The starting design is a 91-residue, mostly helical minibinder. It lays a short strand along the edge of a sheet in its target, a YgjP-like metallopeptidase domain-containing protein from Actinomycetes, and rests its helices on the neighboring surface.

Target: MPALISKWEQKLDLKVPRWSIRRMKTKWGSCNRETRHIWINVELAKKHPDCLEYILVHEMTHYLERNHGERFTTLMDGFMPDWRSRRDQLNDAPLAEEDWEQRRA

Starting design: MSEEELFREARRYLREYIRRARRRGLPSSRLYSMFSSLANDGEVTADAETGYLLFELLQAAGRFLRDRGASESLFRRLIYISAEVAKEEMQ

Here is the predicted structure of the unmutated complex.
């Protein structure tokens, strides 16, 4: 199974030179646009894997657009057409995680 | 179930995932270092493959708590337990 970061690097033709996992109190992820470093909240591990994928693509999209305006959502629509569904899963969770685990096995 | 019993089950459960990660190329010594860092509010920087394997173990910890109706506040304690188990598995 390809690593999640490498998969999206290939699909988006973007490079993530550095990424980290840590606990974050108010964010699921963050990005430094200058260095392109991405941080992923360790608490995402409690959510369905689709939520992690969404957060990763969301942070990588910030390489191209700082703000959450129309351009950001247009980019997200192209990169991950179901991103709104995955965002909603992040807010709803436990049943979706069970389904994901069954499909992944 | 007592908290002692819960954590004993957690150790057994997490050990299986740590052993799986070892068979997939992630040594227990690296897992010990990574879990210890996360347990102390540190940061783990990783390549894509190693990060994925680490995150699978974290997901297993989260799933363990959810399946048993345990408080999600115990997730950090399971990170500590994972570090302890990884240390035990180093030899």
């Amino acid at each position: 199974m390809p690593a999640l970061i490498s998969k999206w690097e290939q699909k988006l033709d973007l490079k993530v030179p550095r990424w980290s996992i840590r606990r974050m109190k108010t964010k699921w992820g963050s990005c430094n646009r200058e260095t392109r470093h991405i941080w992923i909240n360790v608490e995402l591990a409690k959510k369905h894997p689709d939520c992690l994928e969404y957060i990763l693509v969301h942070e990588m999209t910030h390489y191209l657009e700082r703000n959450h305006g129309e351009r950001f959502t247009t980019l997200m629509d192209g990169f991950m057409p179901d991103w709104r569904s995955r965002r909603d899963q992040l807010n709803d969770a436990p049943l979706a995680e069970e389904d994901w685990e069954q499909r992944r096995a | 179930m007592s908290e002692e019993e819960l954590f004993r089950e957690a150790r057994r459960y997490l050990r299986e995932y740590i052993r799986r990660a070892r068979r997939r190329g992630l040594p227990s010594s690296r897992l010990y270092s990574m879990f210890s860092s996360l347990a102390n509010d540190g940061e783990v920087t990783a390549d894509a493959e190693t990060g994925y394997l680490l995150f699978e173990l974290l997901q297993a910890a989260g799933r363990f708590l959810r399946d048993r109706g345990a408080s999600e506040s115990l997730f950090r304690r399971l990170i500590y337990i994972s570090a302890e188990v990884a240390k035990e598995e180093m030899q």

The binder's Val44 and Ala46 pair, backbone to backbone, with the target's Ile21 and Trp19. Its Leu38, Leu54 and Phe55 gather around target Ile21, while its Tyr52 lies against the target's N-terminus. Every structure and effect on binding here is a computed estimate, and none has been measured.

## Positions 38, 47 and 48

Would Leu38Lys + Asp47His + Ala48Gly be a predicted gain or loss for binding? A large loss, with no reliable pose. Binder Leu38 rests on target Ile21, a greasy neighbor that probably suits lysine poorly. The other two positions only graze the target, though glycine could loosen the helix at 48.

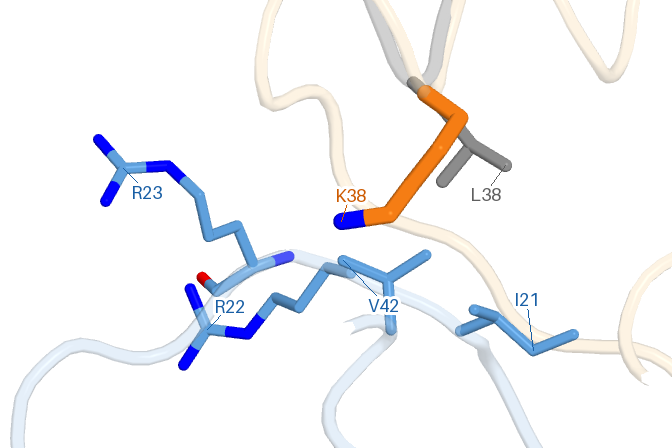
Leu38Lys, overlaid on the earlier pose near target Ile21, Arg22, Arg23 and Val42, with the old side chain gray, the new one orange and the target blue. These views use one predicted model apiece and draw its polar contacts as dashes; the text counts only contacts that most of the models share.

## Positions 49, 58 and 63

How does predicted affinity change with Glu49Ile + Leu58Phe + Arg63Leu? It falls steeply, and the binder finds no convincing placement. Of these binder residues, only Leu58 has a firm contact, with target Val42. A rigid ring may not fit there, and trading two charges for hydrophobic groups may also hurt.

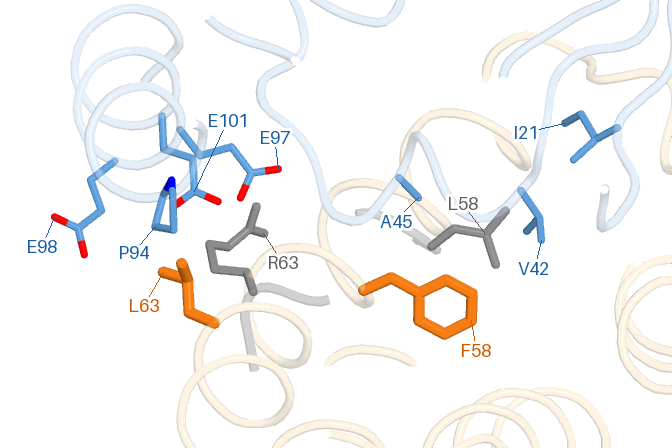
Leu58Phe and Arg63Leu on the earlier pose, with target residues including Ile21, Val42 and Ala45.

## Positions 43, 56 and 63

Is the Glu43Trp + Glu56Tyr + Arg63Lys variant a weaker or stronger partner? Weaker, the prediction says. Binder Glu43 hydrogen-bonds to target Ser20 and Trp39, whereas tryptophan merely leans on target Arg22. A new backbone bond from binder Gly42 to target Arg23 apparently fails to compensate. Positions 56 and 63 make no lasting contact in either form.

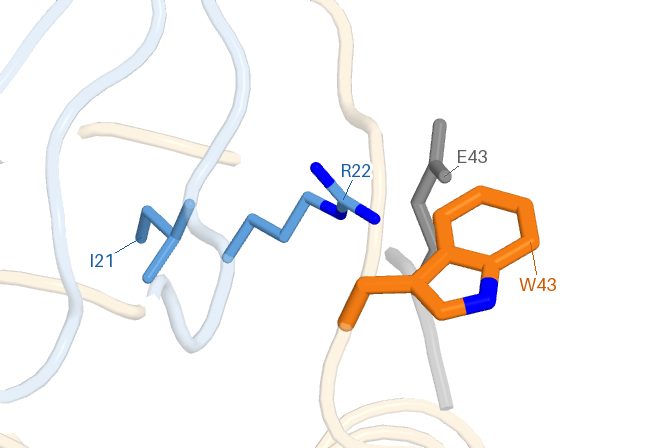
Glu43Trp beside target Ile21 and Arg22, with the old binder laid onto the new pose.

## Positions 52, 55 and 59

Would Tyr52Glu + Phe55Met + Gln59Met help or hurt predicted binding? It helps, and this becomes the running best. Where binder Tyr52 only lay against target Met1 and Ala3, glutamate hydrogen-bonds to the backbone of target Leu4 and Ile5. A carboxylate is a natural partner for the free NH groups at the start of a helix.

Binder Met55 keeps the ring's contacts with target Ile21, Ala45 and Leu52, though not Ile40 or Leu44. Binder Met59 extends beyond target Ala45 to Pro49. Flexible, nonpolar chains plausibly suit this patch, but the three substitutions share the credit.

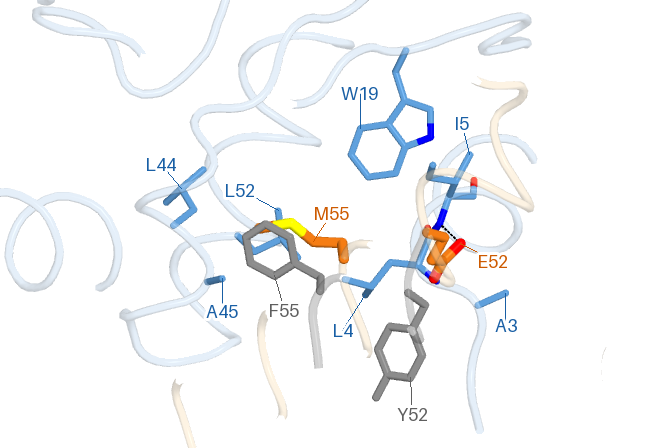
Phe55Met and Tyr52Glu with target Ala3, Leu4, Ile5, Trp19, Leu44, Ala45 and Leu52.

## Positions 43, 59 and 66

What does Glu43Trp + Met59Tyr + Arg66Glu do to predicted affinity? It drops sharply. Tryptophan gives up binder Glu43's hydrogen bonds and the salt bridge it now makes with target Arg22. Binder Arg66 was bonding to the backbone of target Lys46, presumably as a donor, a role glutamate cannot fill. Binder Tyr59 adds contact with target Leu52, so the lost polar links are the likelier cause.

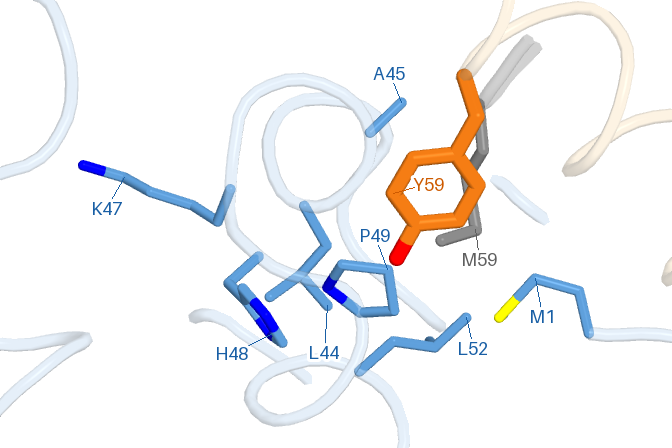
Met59Tyr among target Leu44, Ala45, Pro49 and Leu52.

## Positions 47, 54 and 59

Does Asp47Glu + Leu54Gln + Met59Arg make a weaker or stronger partner? Far weaker, it appears, with no trustworthy pose. Binder Leu54 covers target Ile21, and binder Met59 covers target Ala45 and Pro49. Polar replacements would be costly to bury there, although the longer acid at 47 may contribute too.

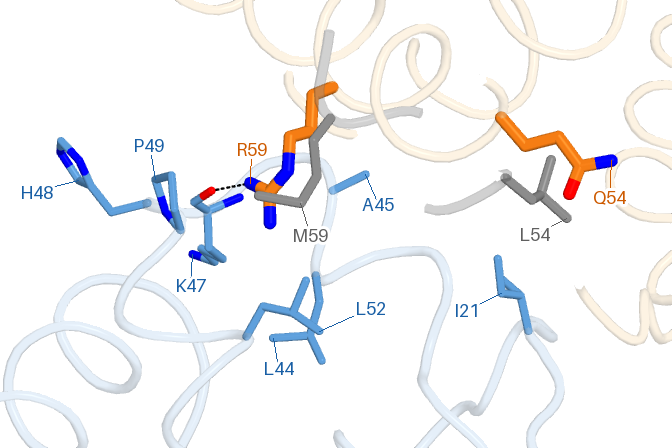
Met59Arg and Leu54Gln near target Ile21, Ala45, Pro49 and Leu52.

## Positions 47, 48 and 75

Is Asp47Tyr + Ala48Phe + Phe75Tyr a gain or a loss in the model? A heavy loss. Binder Ala48 nestles against target Ile5 and bonds through its backbone to target Trp19. Phenylalanine does neither, and binder Glu52 loses its backbone bonds, suggesting that the ring crowds this corner. Binder Tyr75 also lets go of target Ala45, while binder Tyr47 picks up target Arg18.

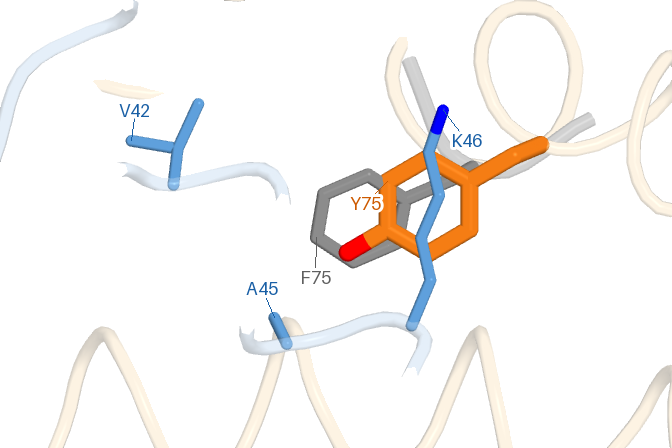
Phe75Tyr beside target Val42, Ala45 and Lys46.

## Positions 38, 44 and 75

Where does predicted affinity go with Leu38Arg + Val44Ala + Phe75Met? Far down, and the complex becomes uncertain. A positive charge again replaces the binder leucine on target Ile21. Alanine could still pair with that residue's backbone but favors strands less than valine, and methionine removes the binder's ring from target Ala45 and Lys46. Any of these could matter.

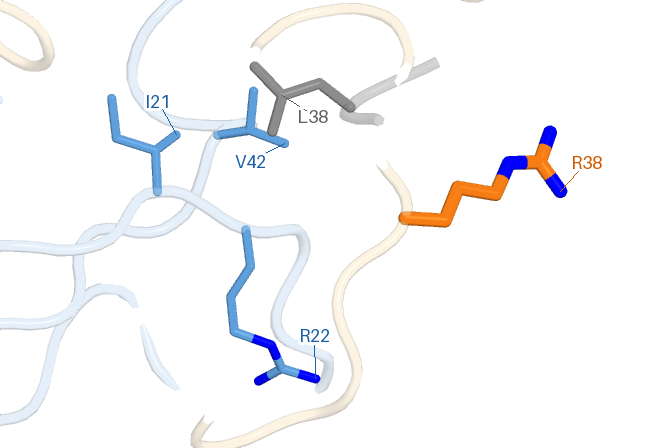
Leu38Arg on the earlier pose, near target Ile21, Arg22 and Val42.

## Positions 54, 59 and 66

Is Leu54Ala + Met59Leu + Arg66Glu expected to bind more weakly or more strongly? Much more weakly. Alanine at binder position 54 no longer reaches target Ile21, and Glu66 again forfeits the bond to target Lys46. Binder Leu59 trades target Pro49 for Met1 and Leu52. Binder Leu58 now touches target Ile21, seemingly without making up the difference.

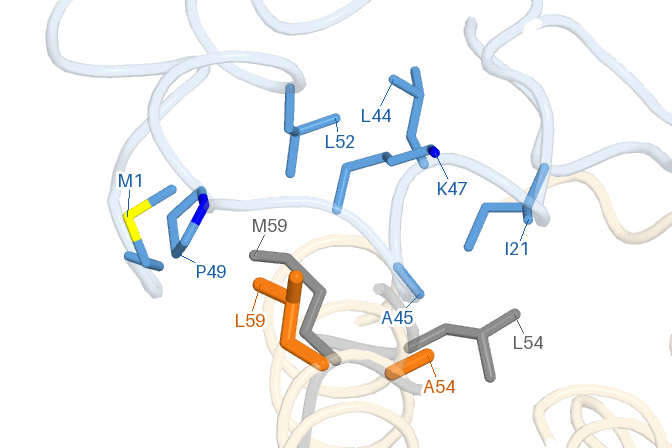
Met59Leu and Leu54Ala with target Met1, Ile21, Ala45, Pro49 and Leu52.

## Positions 41, 43 and 59

Would Asp41Gln + Glu43Lys + Met59Phe be a computed gain or loss? A loss. Lysine at binder position 43 drops the hydrogen bonds and puts a like charge beside target Arg22. That may outweigh the wider reach of binder Phe59, which adds target Leu44 and Leu52. Binder position 41 loses only a faint touch on target Arg23.

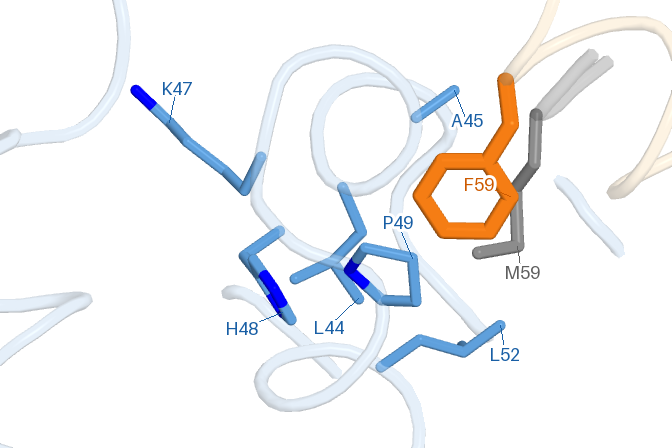
Met59Phe against target Leu44, Ala45, Pro49 and Leu52.

## Positions 45, 46 and 54

How does predicted affinity respond to Thr45Asp + Ala46Ile + Leu54Ile? It falls a long way, despite new contacts. Binder Asp45 forms a salt bridge with target Arg18, and binder Ile46 presses on target Trp19 and Ile21. However, binder Ile54 misses target Ile21, and binder Glu52 loses its bond to target Ile5. Extra bulk on the strand may displace the helix, or leucine's shape may matter at 54.

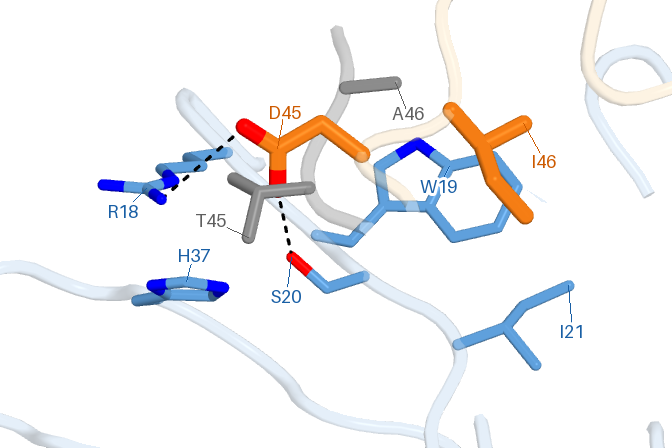
Thr45Asp and Ala46Ile along target Arg18, Trp19, Ser20 and Ile21.

## Positions 46, 48 and 52

Is the Ala46Gly + Ala48Gly + Glu52Ala variant a weaker or stronger partner? Much weaker, by the prediction. Both binder glycines keep their backbone bonds to target Trp19, but position 48 loses its hold on target Ile5. Binder Ala52 touches target Pro2 and Trp19 and has no carboxylate for the backbone of target Leu4 and Ile5. Added flexibility may compound that loss.

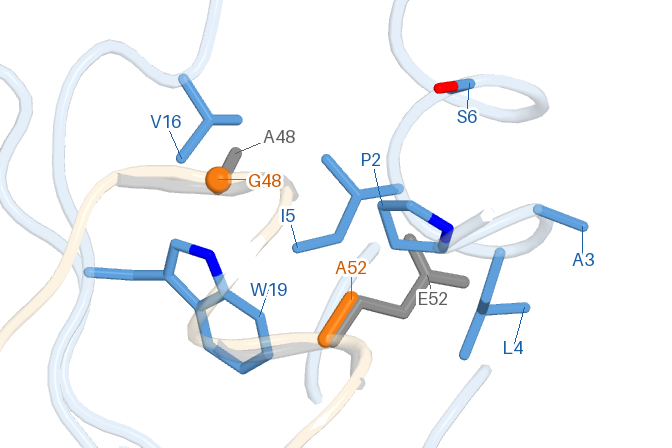
Glu52Ala and Ala48Gly near target Ala3, Leu4, Ile5 and Trp19.

## Positions 38, 51 and 90

Would Leu38Ile + Gly51Ala + Met90Ala be a gain or a loss for predicted binding? A gain, and all three are carried forward in the new running best. Binder Ile38 stays on target Ile21. Alanine at 51 turns glycine's glancing approach into real contact with target Trp19, and probably steadies the binder helix. Position 90 stays off the interface.

Nearby, binder Ala48 eases off target Ile5, but binder Glu52 gains a bond to the backbone of target Ser6, Met55 reaches target Ile40, and Arg66 bonds to the backbone of target Lys47. The interface seems to settle more closely, though no single substitution can be credited.

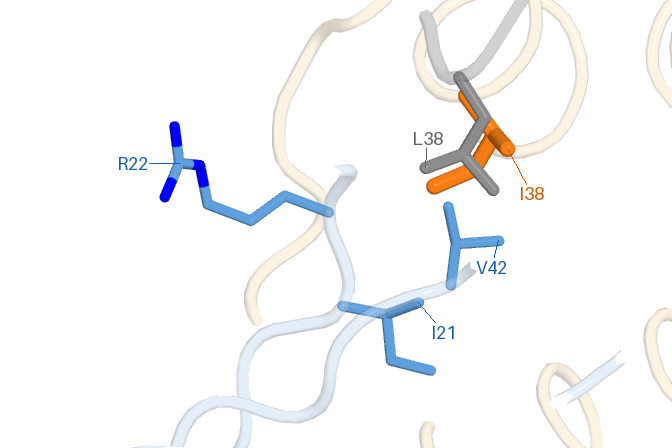
Leu38Ile beside target Ile21, Arg22 and Val42.

## Positions 51, 56 and 75

What happens to predicted affinity with Ala51Arg + Glu56Leu + Phe75Asn? It plunges, leaving no dependable pose. Arginine is probably too large for the spot where binder Ala51 meets target Trp19. Small, polar asparagine is also a poor stand-in for binder Phe75 across target Val42, Ala45 and Lys46. Binder Glu56 was only brushing the target's N-terminus.

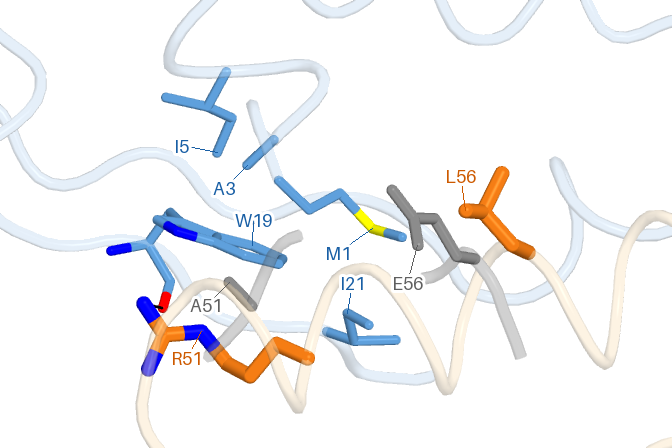
Ala51Arg and Glu56Leu near target Met1, Ala3, Trp19 and Ile21.

## Positions 52, 55 and 59

Does Glu52Tyr + Met55Phe + Met59Glu give a weaker or stronger partner? Weaker, it appears. Restoring tyrosine at binder position 52 removes the bonds to the backbone of target Leu4, Ile5 and Ser6. Binder Glu59 hardly engages the hydrophobic patch that methionine covered. Binder Phe55 touches the same residues as Met55, so the contacts point more toward the other two substitutions.

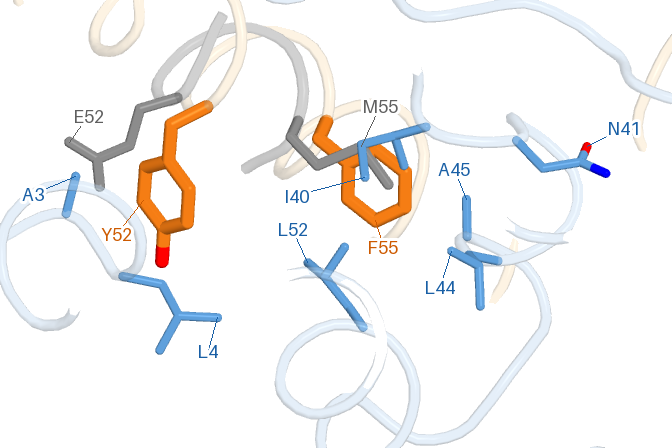
Met55Phe and Glu52Tyr with target Ala3, Leu4, Ile40, Leu44, Ala45 and Leu52.

## Positions 38, 48 and 59

Is Ile38Leu + Ala48Ser + Met59Glu a modelled gain or loss? A large loss. Glutamate at binder position 59 again gives up close contact with target Ala45, Pro49 and Leu52, and binder Ser48 loses alanine's light touches. Binder Leu38 keeps target Ile21 and adds Val42, but the salt bridge to target Arg22 and the bond to target Ser6 disappear, suggesting a wider shift.

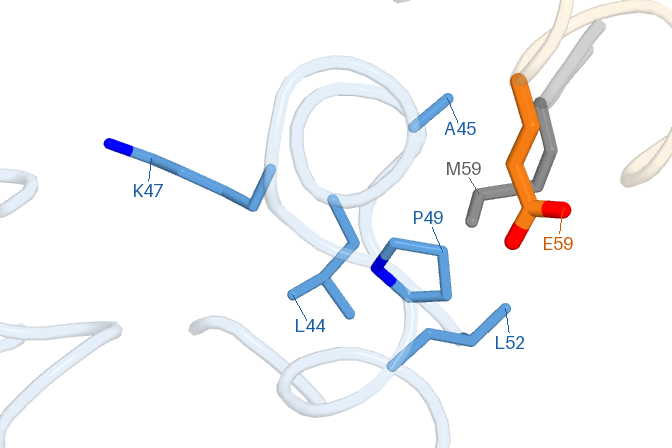
Met59Glu near target Leu44, Ala45, Pro49 and Leu52.

## Positions 43, 59 and 72

How does predicted affinity change with Glu43Leu + Met59Tyr + Glu72Gln? It holds about steady, and the running best stays. Binder Leu43 surrenders glutamate's polar links but lies against target Ser20, Arg22 and Trp39. Binder Tyr59 covers methionine's patch and hydrogen-bonds to the backbone of target Leu44, while binder Gln72 still touches target Lys46. Gains and losses may cancel, and the acid at 43 looks replaceable in this company.

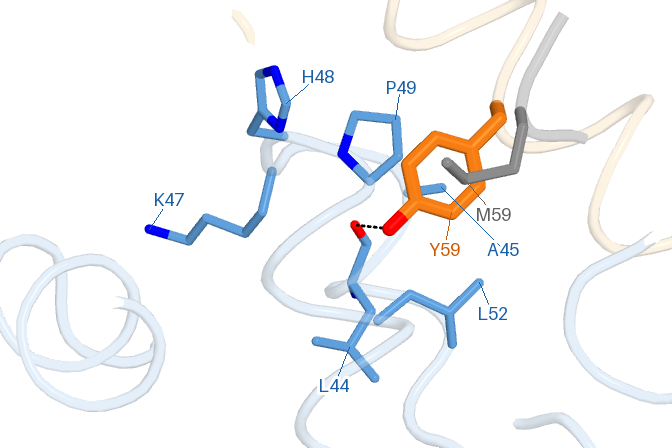
Met59Tyr with target Leu44, Ala45, Pro49 and Leu52.

## Positions 47, 55 and 81

Is the Asp47Glu + Met55Phe + Ile81Val variant a weaker or stronger partner? Far weaker in the prediction, with no credible pose. The contacts do not explain this: binder Asp47 only skims the target, Ile81 is away from it, and phenylalanine has fitted at 55 before. Every design that replaces Asp47 fares badly, hinting at a role in shaping the binder's loop, but it is never changed alone.

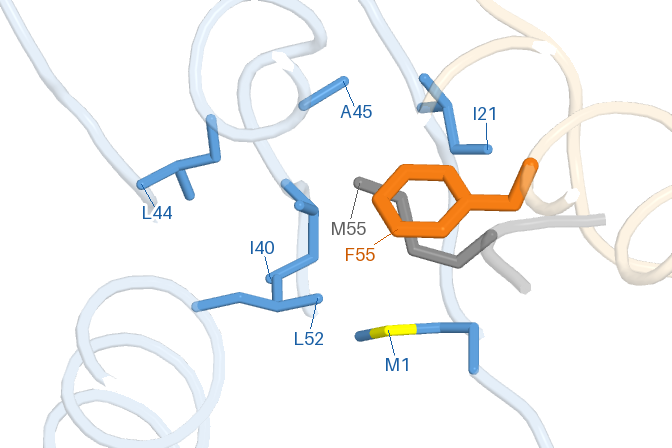
Met55Phe among target Ile21, Ile40, Leu44, Ala45 and Leu52.

## What the target wants

The best design overall carries Leu38Ile + Gly51Ala + Tyr52Glu + Phe55Met + Gln59Met + Met90Ala. It has a confidently modelled interface and is predicted to bind far better than the start.

Final design: MSEEELFREARRYLREYIRRARRRGLPSSRLYSMFSSIANDGEVTADAETAELLMELLMAAGRFLRDRGASESLFRRLIYISAEVAKEEAQ

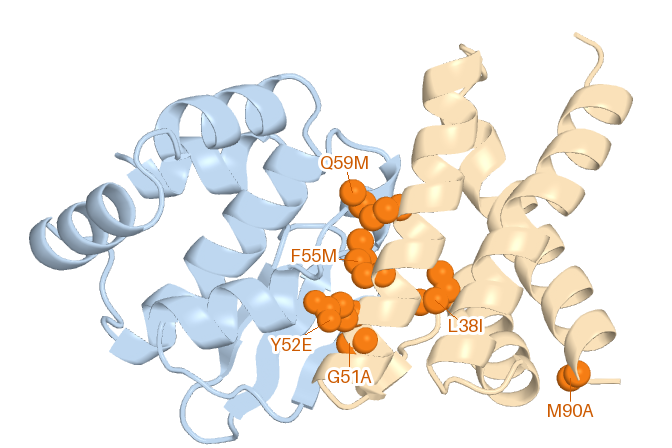
The final complex, with the target pale blue, the binder pale orange and side chains that differ from the start as orange spheres.

The predictions favor a binder strand at 44 to 46 paired with target Trp19 and Ile21, with hydrophobic side chains around it: Ile38 and Leu54 on target Ile21, Leu58 on target Val42, and Met55 and Phe75 on the patch around target Ala45. Binder position 59 does well with methionine and seems to tolerate tyrosine, while alanine suits the close quarters at 48 and 51.

At the edges, they favor binder Glu52 meeting the backbone of target residues 4 to 6, and binder Arg66 meeting that of target Lys46 and Lys47. Glutamate at binder position 43 complements target Arg22, with leucine a possible alternative.

Since the substitutions all come in groups, the cautions are inferences. The predictions disfavor charged or polar groups at binder positions 38, 54 and 59, bulk at 48 and 51, tryptophan or lysine at 43, an acid at 66, and replacing Asp47.